The target is the bacillithiol system redox-active protein YtxJ from a Saprospirales bacterium.

Target sequence: MNRDHLPANWIKIVNESDLEDAIRISQDQPVFIFKHSTRCGISAHALYELEKWNEEYSEKVRVFFLDLLSYRPISNSIASNFKVPHQSPQLIGLMNGEAVHSISHSSINHADLNVFYRKMLPLTESH

Starting nanobody, numbered sequentially along the chain: DVQLQASGGGSVQAGGSLRLSCVASQNISDFLYMGWYRQVPGSQRERVALIVSEKISYAGSVEGRFTISRDNAKNSIYLQMNNLKPEDSAVYYCRAYEGRSYWGQGTQVTVSS

A model of the two together, with the target as the first chain:
């Protein structure tokens, strides 16, 4: 996938400061951190699925994109800081500064993204 | 296991000041981030101030009036609250995050008009 085609509202993580911004923003709205490998067909498909899904949800979630091969130390920081074992590709949901769920590989698809997003939301009042 | 002890709450007239303290049982440099949150009965706990590494941020309603700071030597963070308003009345909690959240017990702040 050509990086020139990433949605304009996505934020690239290129340093630790960008990761700190993801933590801060997650205090106010749902955040996705997407770890993408530019050499992996599974990751290319996951990117396509997430881009397609995000067209419908662009105002509901803030997406942070990590080029996994270019920024491995940041990928390691994410795994250690949030206690989420590294996978490639991987989508991590942050809410209120915490990793609340993650999906990886072929689980990054439109149907599972709907489930993933709903799991991040507060439960609705049942009564 | 991490323990946080929050203190410094109390009653004050509007326009007054209070300083909250939160002492951690370990080096606070070990945490990914720390902050202050507050809660009024019937509402969700809301972020007041946050330190992530070297970056500090505040809720809009307290910016310019509250200052978060830290003292690594004392394993503590502080919240200096100036020009207090009745709407600042709440239970204030400190939080530290390292793989999971650790919360202090809370300290009551009551601001009367």
């Amino acid at each position: 996938m050509n990086r020139d085609h990433l949605p304009a509202n996505w934020i690239k993580i290129v340093n630790e400061s960008d990761l700190e911004d993801a933590i801060r923003i997650s205090q106010d709205q749902p955040v996705f951190i997407f770890k993408h490998s530019t050499r992996c067909g599974i990751s290319a498909h996951a990117l396509y699925e997430l881009e397609k899904w995000n067209e419908e949800y662009s105002e509901k979630v803030r997406v942070f994109f990590l080029d996994l091969l270019s920024y491995r130390p940041i990928s390691n920081s994410i795994a250690s800081n949030f206690k989420v074992p590294h996978q490639s590709p991987q989508l991590i949901g942050l809410m209120n500064g915490e990793a609340v769920h993650s999906i990886s590989h072929s689980s990054i698809n439109h149907a599972d993204l709907n489930v993933f997003y709903r799991k991040m939301l507060p439960l609705t009042e049942s009564h | 296991d991490v323990q946080l002890q929050a203190s410094g709450g109390g009653s004050v007239q509007a326009g007054g000041s209070l300083r909250l303290s939160c002492v951690a049982s370990q080096n606070i440099s070990d945490f990914l981030y720390m902050g202050w949150y507050r809660q009024v009965p019937g509402s969700q706990r809301e972020r007041v101030a946050l330190i992530v590494s070297e970056k500090i941020s505040y809720a809009g309603s307290v910016e310019g009036r509250f200052t978060i700071s830290r003292d690594n030597a004392k394993n503590s963070i502080y919240l200096q609250m100036n020009n207090l308003k009745p709407e600042d009345s709440a239970v204030y909690y400190c939080r530290a995050y390292e793989g999971r959240s650790y919360w202090g017990q809370g300290t009551q702040v009551t601001v009367s008009s």

Every structure and effect described here comes from a computed prediction, not a measurement.

Q: Binder Leu32, in CDR1, rests against target Ile23, Asn81 and Phe82. Is the p.Leu32Phe variant predicted to strengthen or weaken binding?

A: Predicted to weaken it. Phenylalanine reaches the same residues, so the contacts alone do not explain the loss; a rigid ring may fit less comfortably. The starting nanobody remains the working design.

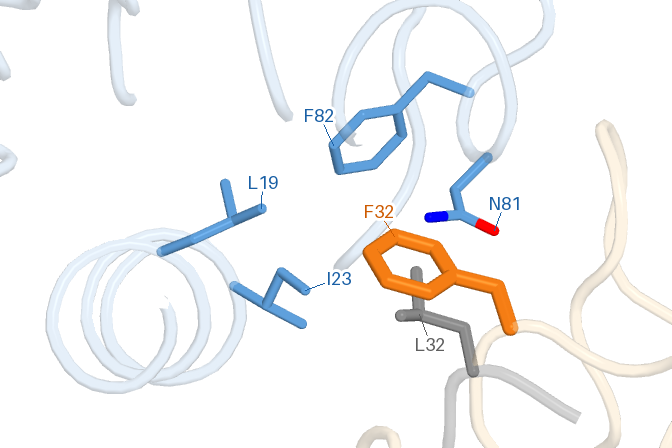
The p.Leu32Phe site, with the old side chain in gray, the new one in orange, and target Leu19, Ile23, Asn81 and Phe82 in blue. The close-ups each come from a single predicted structure, whose polar contacts are dashed; the text counts only contacts that most of the models share.

Q: Binder Tyr97, in CDR3, lies against target Phe82 and Glu98. Is the p.Tyr97Lys variant expected to bind more tightly than the working design?

A: No; predicted binding is far weaker. The binder can no longer be placed reliably. A slender, charged lysine probably cannot replace the ring's broad packing surface, even with an acidic partner nearby.

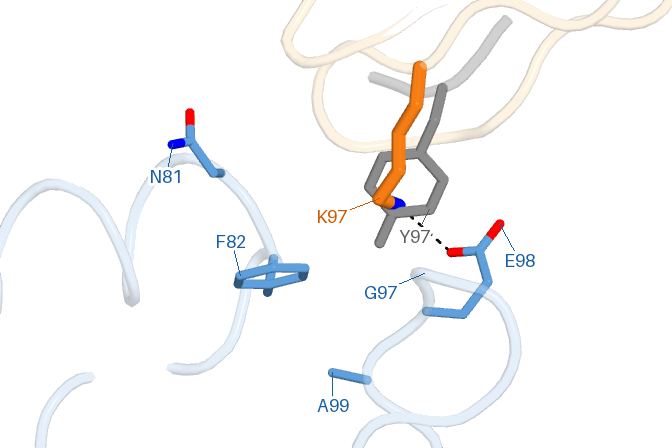
Binder p.Tyr97Lys beside target Phe82, Glu98 and Ala99.

Q: Binder Tyr33, in CDR1, touches target Ile23 and Gly97 and hydrogen-bonds to that glycine's backbone. Does p.Tyr33Gln make the modelled association less stable?

A: Yes, much less stable, and the binding geometry becomes uncertain. Glutamine can form hydrogen bonds, but likely lacks the reach and flat surface that let tyrosine bond and pack at once.

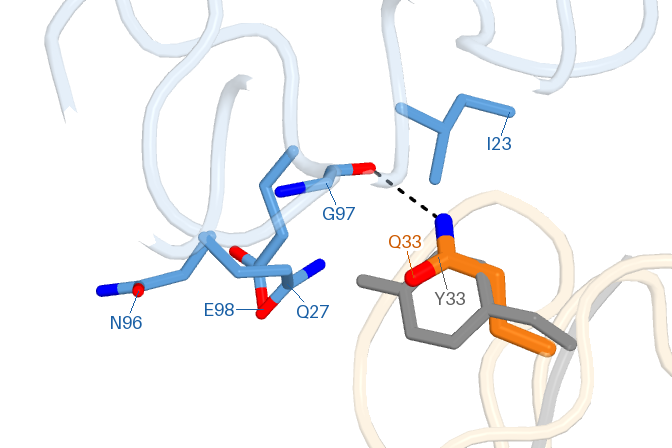
Binder p.Tyr33Gln near target Ile23, Gln27 and Gly97.

Q: Binder Lys55, in CDR2, makes a hydrogen bond to target Ser17 and a salt bridge with target Asp21. What is the predicted effect of p.Lys55Leu on binding?

A: Negative. Leucine settles against target Glu20, which apparently does not repay the loss of both polar interactions on this acidic stretch of helix.

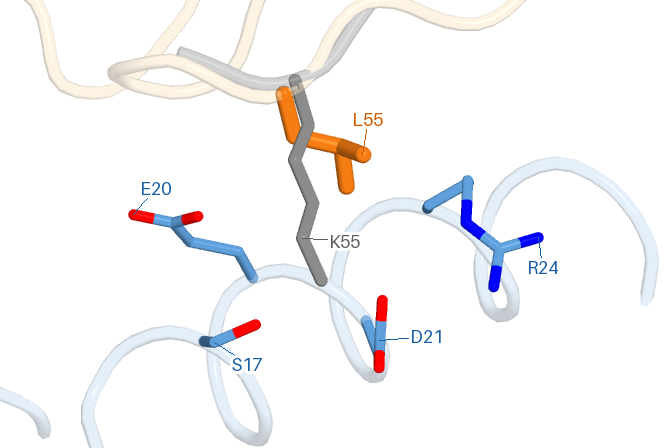
Binder p.Lys55Leu with target Ser17, Glu20 and Asp21.

Q: The binder's own Glu98, in CDR3, only grazes target Lys83. Is the p.Glu98Gln variant predicted to strengthen or weaken binding?

A: Predicted to strengthen it. Gln98 hydrogen-bonds to target Asn81, and binder Gly99 gains a backbone-to-backbone bond with the same residue. Unlike a carboxylate, an amide can donate hydrogen bonds, which may help seat the loop. The mutation joins the working design.

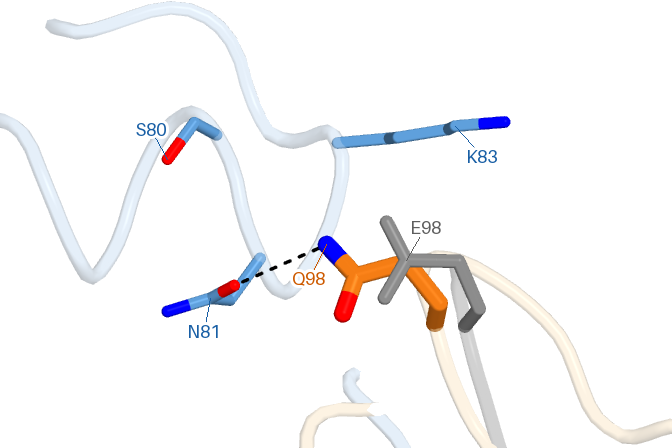
Binder p.Glu98Gln beside target Ser80, Asn81 and Lys83.

Q: Binder Gln98 now bonds to target Asn81. Is the p.Gln98His variant expected to bind more tightly than the working design?

A: No; computed binding is much weaker. Histidine merely brushes target Ser80, Asn81 and Lys83, and the hydrogen bond is gone. Its stiffer ring probably cannot put a polar atom where the amide does.

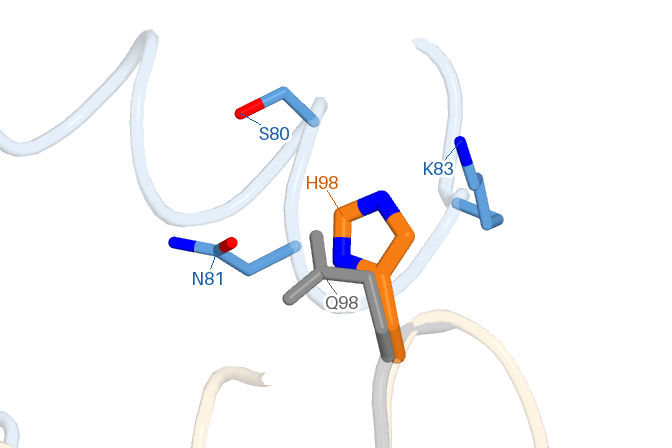
Binder p.Gln98His near target Ser80, Asn81 and Lys83.

Q: Starting again from binder Gln98 and its bond to target Asn81, does p.Gln98Arg make the modelled association less stable?

A: Yes, it does. Arginine gives up the bond and brings a positive charge close to target Lys83, and both changes plausibly cost something. Gln98 stays.

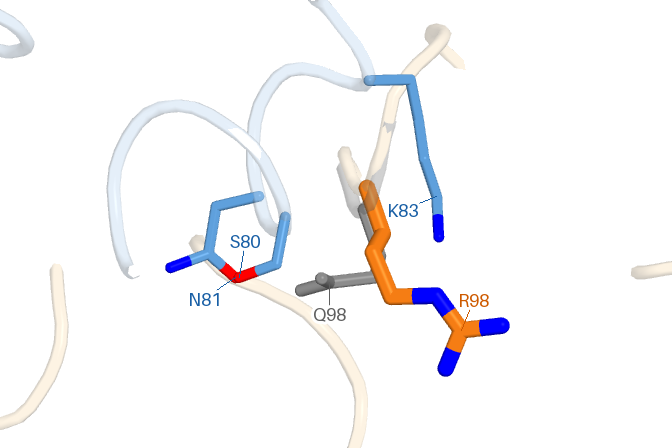
Binder p.Gln98Arg with target Ser80, Asn81 and Lys83.

Q: Binder Val52, in CDR2, contacts target Glu20 and Ile23. In CDR3, binder Arg95 bonds to the backbone of target Asn96 and forms a salt bridge with target Glu98, while binder Tyr97 meets target Phe82 and Glu98. What is the predicted effect of p.Val52Tyr + p.Arg95His + p.Tyr97Trp on binding?

A: Strongly negative. No dependable arrangement of the complex emerges. The shorter, mostly neutral histidine may lose the salt bridge, and the larger rings may crowd the interface, but their effects cannot be separated.

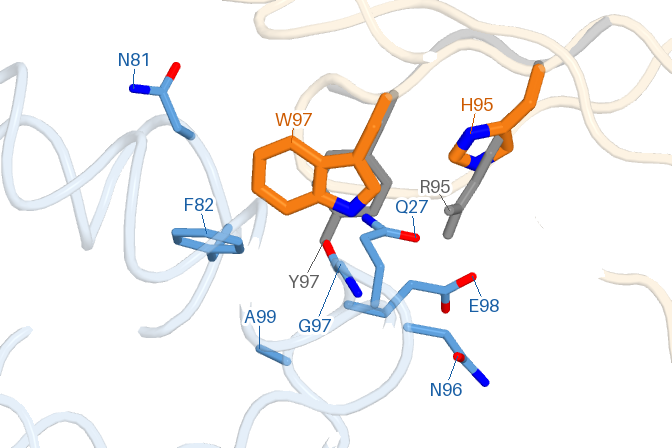
Binder p.Arg95His + p.Tyr97Trp overlaid on the earlier design's pose, near target Phe82, Asn96 and Glu98.

Q: Binder Val52 sits against target Glu20 and Ile23. Is the p.Val52Asn variant predicted to strengthen or weaken binding?

A: Predicted to weaken it greatly, leaving no trustworthy contacts to inspect. A polar amide is probably a poor partner for the hydrocarbon side chain of target Ile23.

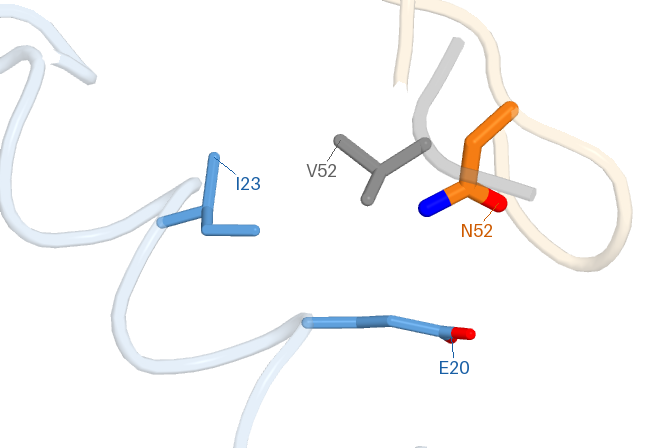
Binder p.Val52Asn overlaid on the earlier design's pose, beside target Glu20 and Ile23.

Q: Binder Tyr33 engages target Ile23 and Gly97, binder Lys55 engages target Ser17 and Asp21, and binder Arg95 engages target Asn96 and Glu98. Is the p.Tyr33Leu + p.Lys55Arg + p.Arg95Gln variant expected to bind more tightly than the working design?

A: No; predicted binding is far weaker, and the binder's placement is unclear. Removing the tyrosine hydroxyl and the charge at position 95 could undo neighbouring polar anchors, though no single mutation can be blamed.

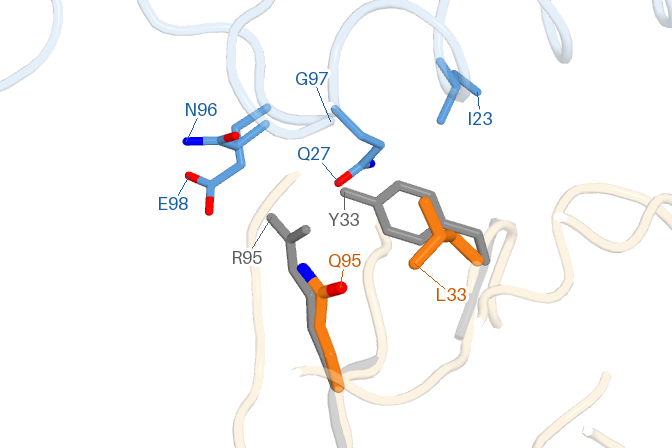
Binder p.Tyr33Leu + p.Arg95Gln overlaid on the earlier design's pose, with target Ile23, Asn96, Gly97 and Glu98.

Q: Binder Val52 still leans on target Glu20 and Ile23. Does p.Val52Ile make the modelled association less stable?

A: No, it becomes more stable. Isoleucine keeps both contacts and reaches target Arg24. Binder Lys55 gains a bond to the backbone of target Ser17, while binder Ser53 loses its bond and packing with target Glu20. The extra nonpolar bulk likely covers the helix better, and Ile52 is carried forward.

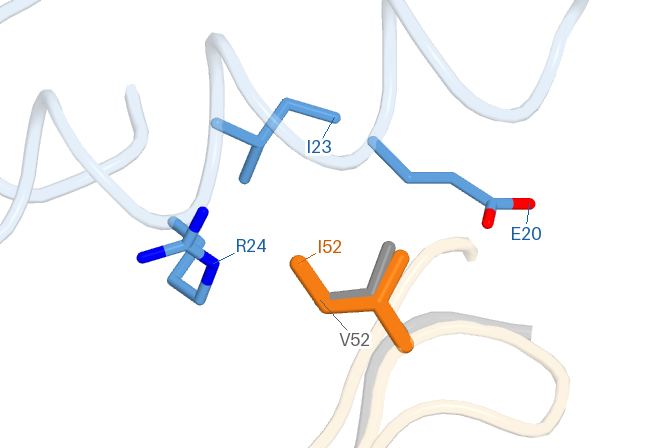
Binder p.Val52Ile with target Glu20, Ile23 and Arg24.

Q: Binder Tyr33 rests on target Ile23 and Gly97, bonding to the latter's backbone. What is the predicted effect of p.Tyr33Met on binding?

A: Strongly negative, with no well-defined docking position. Since polar glutamine and nonpolar methionine both fare poorly, the site seems to favor tyrosine's combination of ring and hydroxyl.

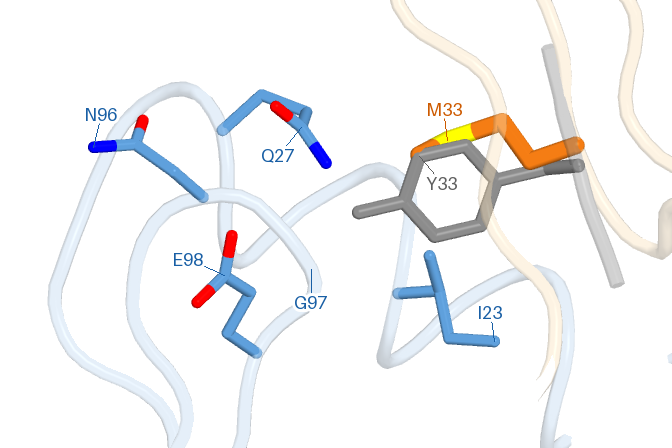
Binder p.Tyr33Met near target Ile23, Gln27 and Gly97.

Q: Binder Ile52 touches target Glu20, Ile23 and Arg24. In CDR3, binder Gly99 shares a backbone bond with target Asn81, and binder Ser101 skims target Glu98. Is the p.Ile52Val + p.Gly99Pro + p.Ser101Arg variant predicted to strengthen or weaken binding?

A: Predicted to weaken it greatly, and the new contacts are too uncertain to read. Earlier designs tolerate Val52, so suspicion falls on the CDR3 mutations, although neither is tested alone. Proline lacks a backbone NH and restricts the loop, while arginine adds considerable bulk.

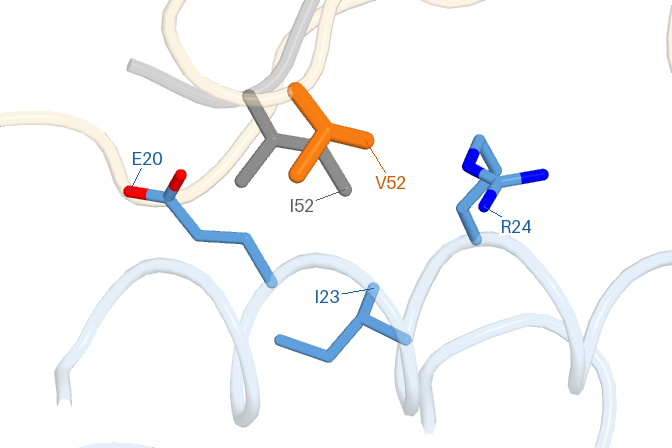
Binder p.Ile52Val beside target Glu20, Ile23 and Arg24.

Q: In CDR2, binder Ile52 meets target Glu20, Ile23 and Arg24, binder Glu54 has no lasting target contact, and binder Ser57 touches target Arg24. Is the p.Ile52Phe + p.Glu54Leu + p.Ser57Tyr variant expected to bind more tightly than the working design?

A: Yes, predicted binding is tighter. Phe52 lies against target Glu20 and Ile23, and Leu54 covers target Glu16, Ser17 and Glu20. Tyr57 spans target Glu20 and Arg24 and hydrogen-bonds to both the side chain and backbone of target Asp21. The backbones of binder Ser53, Leu54 and Lys55 all bond to target Glu20.

Meanwhile, binder Lys55 loses its bond to the target Ser17 backbone, and binder Arg47 comes near the like-charged target Arg24. Broader packing, new bonds and less negative charge beside an acidic helix probably outweigh these costs. The mutations share the credit and enter the working design together.

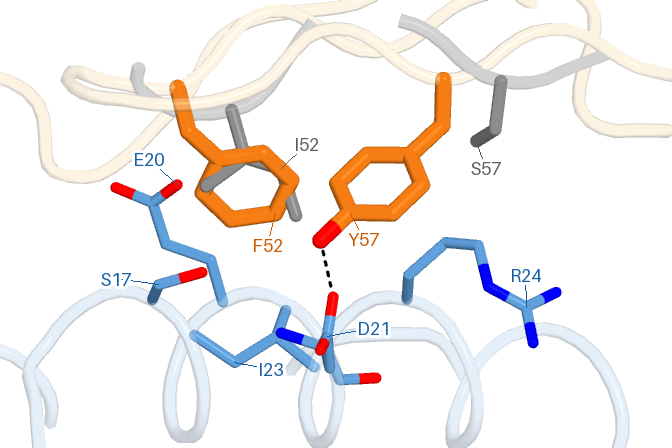
Binder p.Ile52Phe + p.Ser57Tyr with target Glu20, Asp21, Ile23 and Arg24.

Q: Binder Tyr97 contacts target Phe82 and Glu98 and now also bonds to the backbone of target Ala99. Does p.Tyr97Arg make the modelled association less stable?

A: Yes, far less stable, and no reliable binding mode remains. As with lysine, a positive charge appears to be no substitute for the aromatic ring.

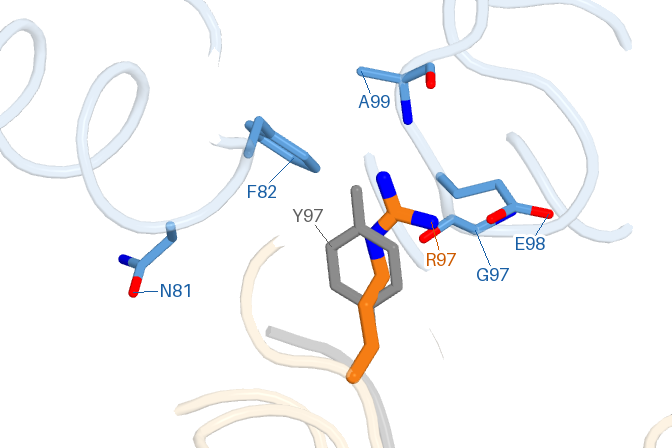
Binder p.Tyr97Arg overlaid on the earlier design's pose, near target Phe82, Glu98 and Ala99.

Q: Binder Ser53, in CDR2, bonds through its backbone to target Glu20. What is the predicted effect of p.Ser53Thr on binding?

A: Neutral. Threonine keeps the same bond, presumably because it does not involve the binder's side chain. The working design retains Ser53.

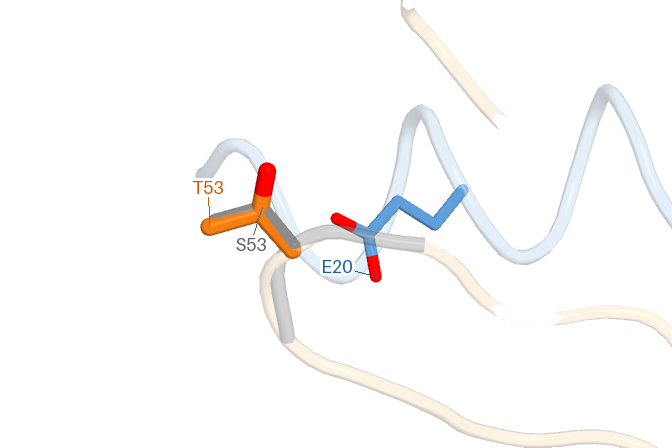
Binder p.Ser53Thr beside target Glu20.

The best design overall carries p.Val52Phe + p.Glu54Leu + p.Ser57Tyr + p.Glu98Gln. It has a confidently modelled interface and is predicted to bind far better than the starting nanobody.

Final sequence: DVQLQASGGGSVQAGGSLRLSCVASQNISDFLYMGWYRQVPGSQRERVALIFSLKIYYAGSVEGRFTISRDNAKNSIYLQMNNLKPEDSAVYYCRAYQGRSYWGQGTQVTVSS

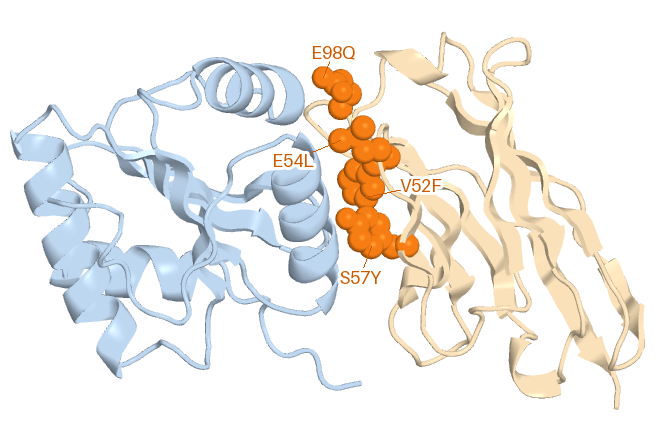
The whole final complex, with the target in pale blue, the binder in pale orange, and side chains that differ from the start as orange spheres.

Against this target, the predictions favor keeping tyrosine at binder positions 33 and 97, where the rings meet target Ile23 and Phe82 and the residues bond to the target backbone. They prefer leucine to phenylalanine at binder position 32, and glutamine at 98 for its bond to target Asn81. Along the helix bearing target Glu20, they favor a sizeable nonpolar residue at binder position 52, best as Phe52 together with Leu54 and Tyr57, plus Lys55 to pair with target Asp21.

The best model also retains binder Arg95 paired with target Glu98, binder Gly99 bonded to target Asn81, and the binder's framework Tyr37 and Arg47 engaging target Gln27 and Asp28, respectively, though none is tested alone. On the binder, the predictions argue against flexible replacements for Tyr33 or Tyr97, a small polar residue at 52, trading Lys55 for leucine, and histidine or a charged side chain at 98.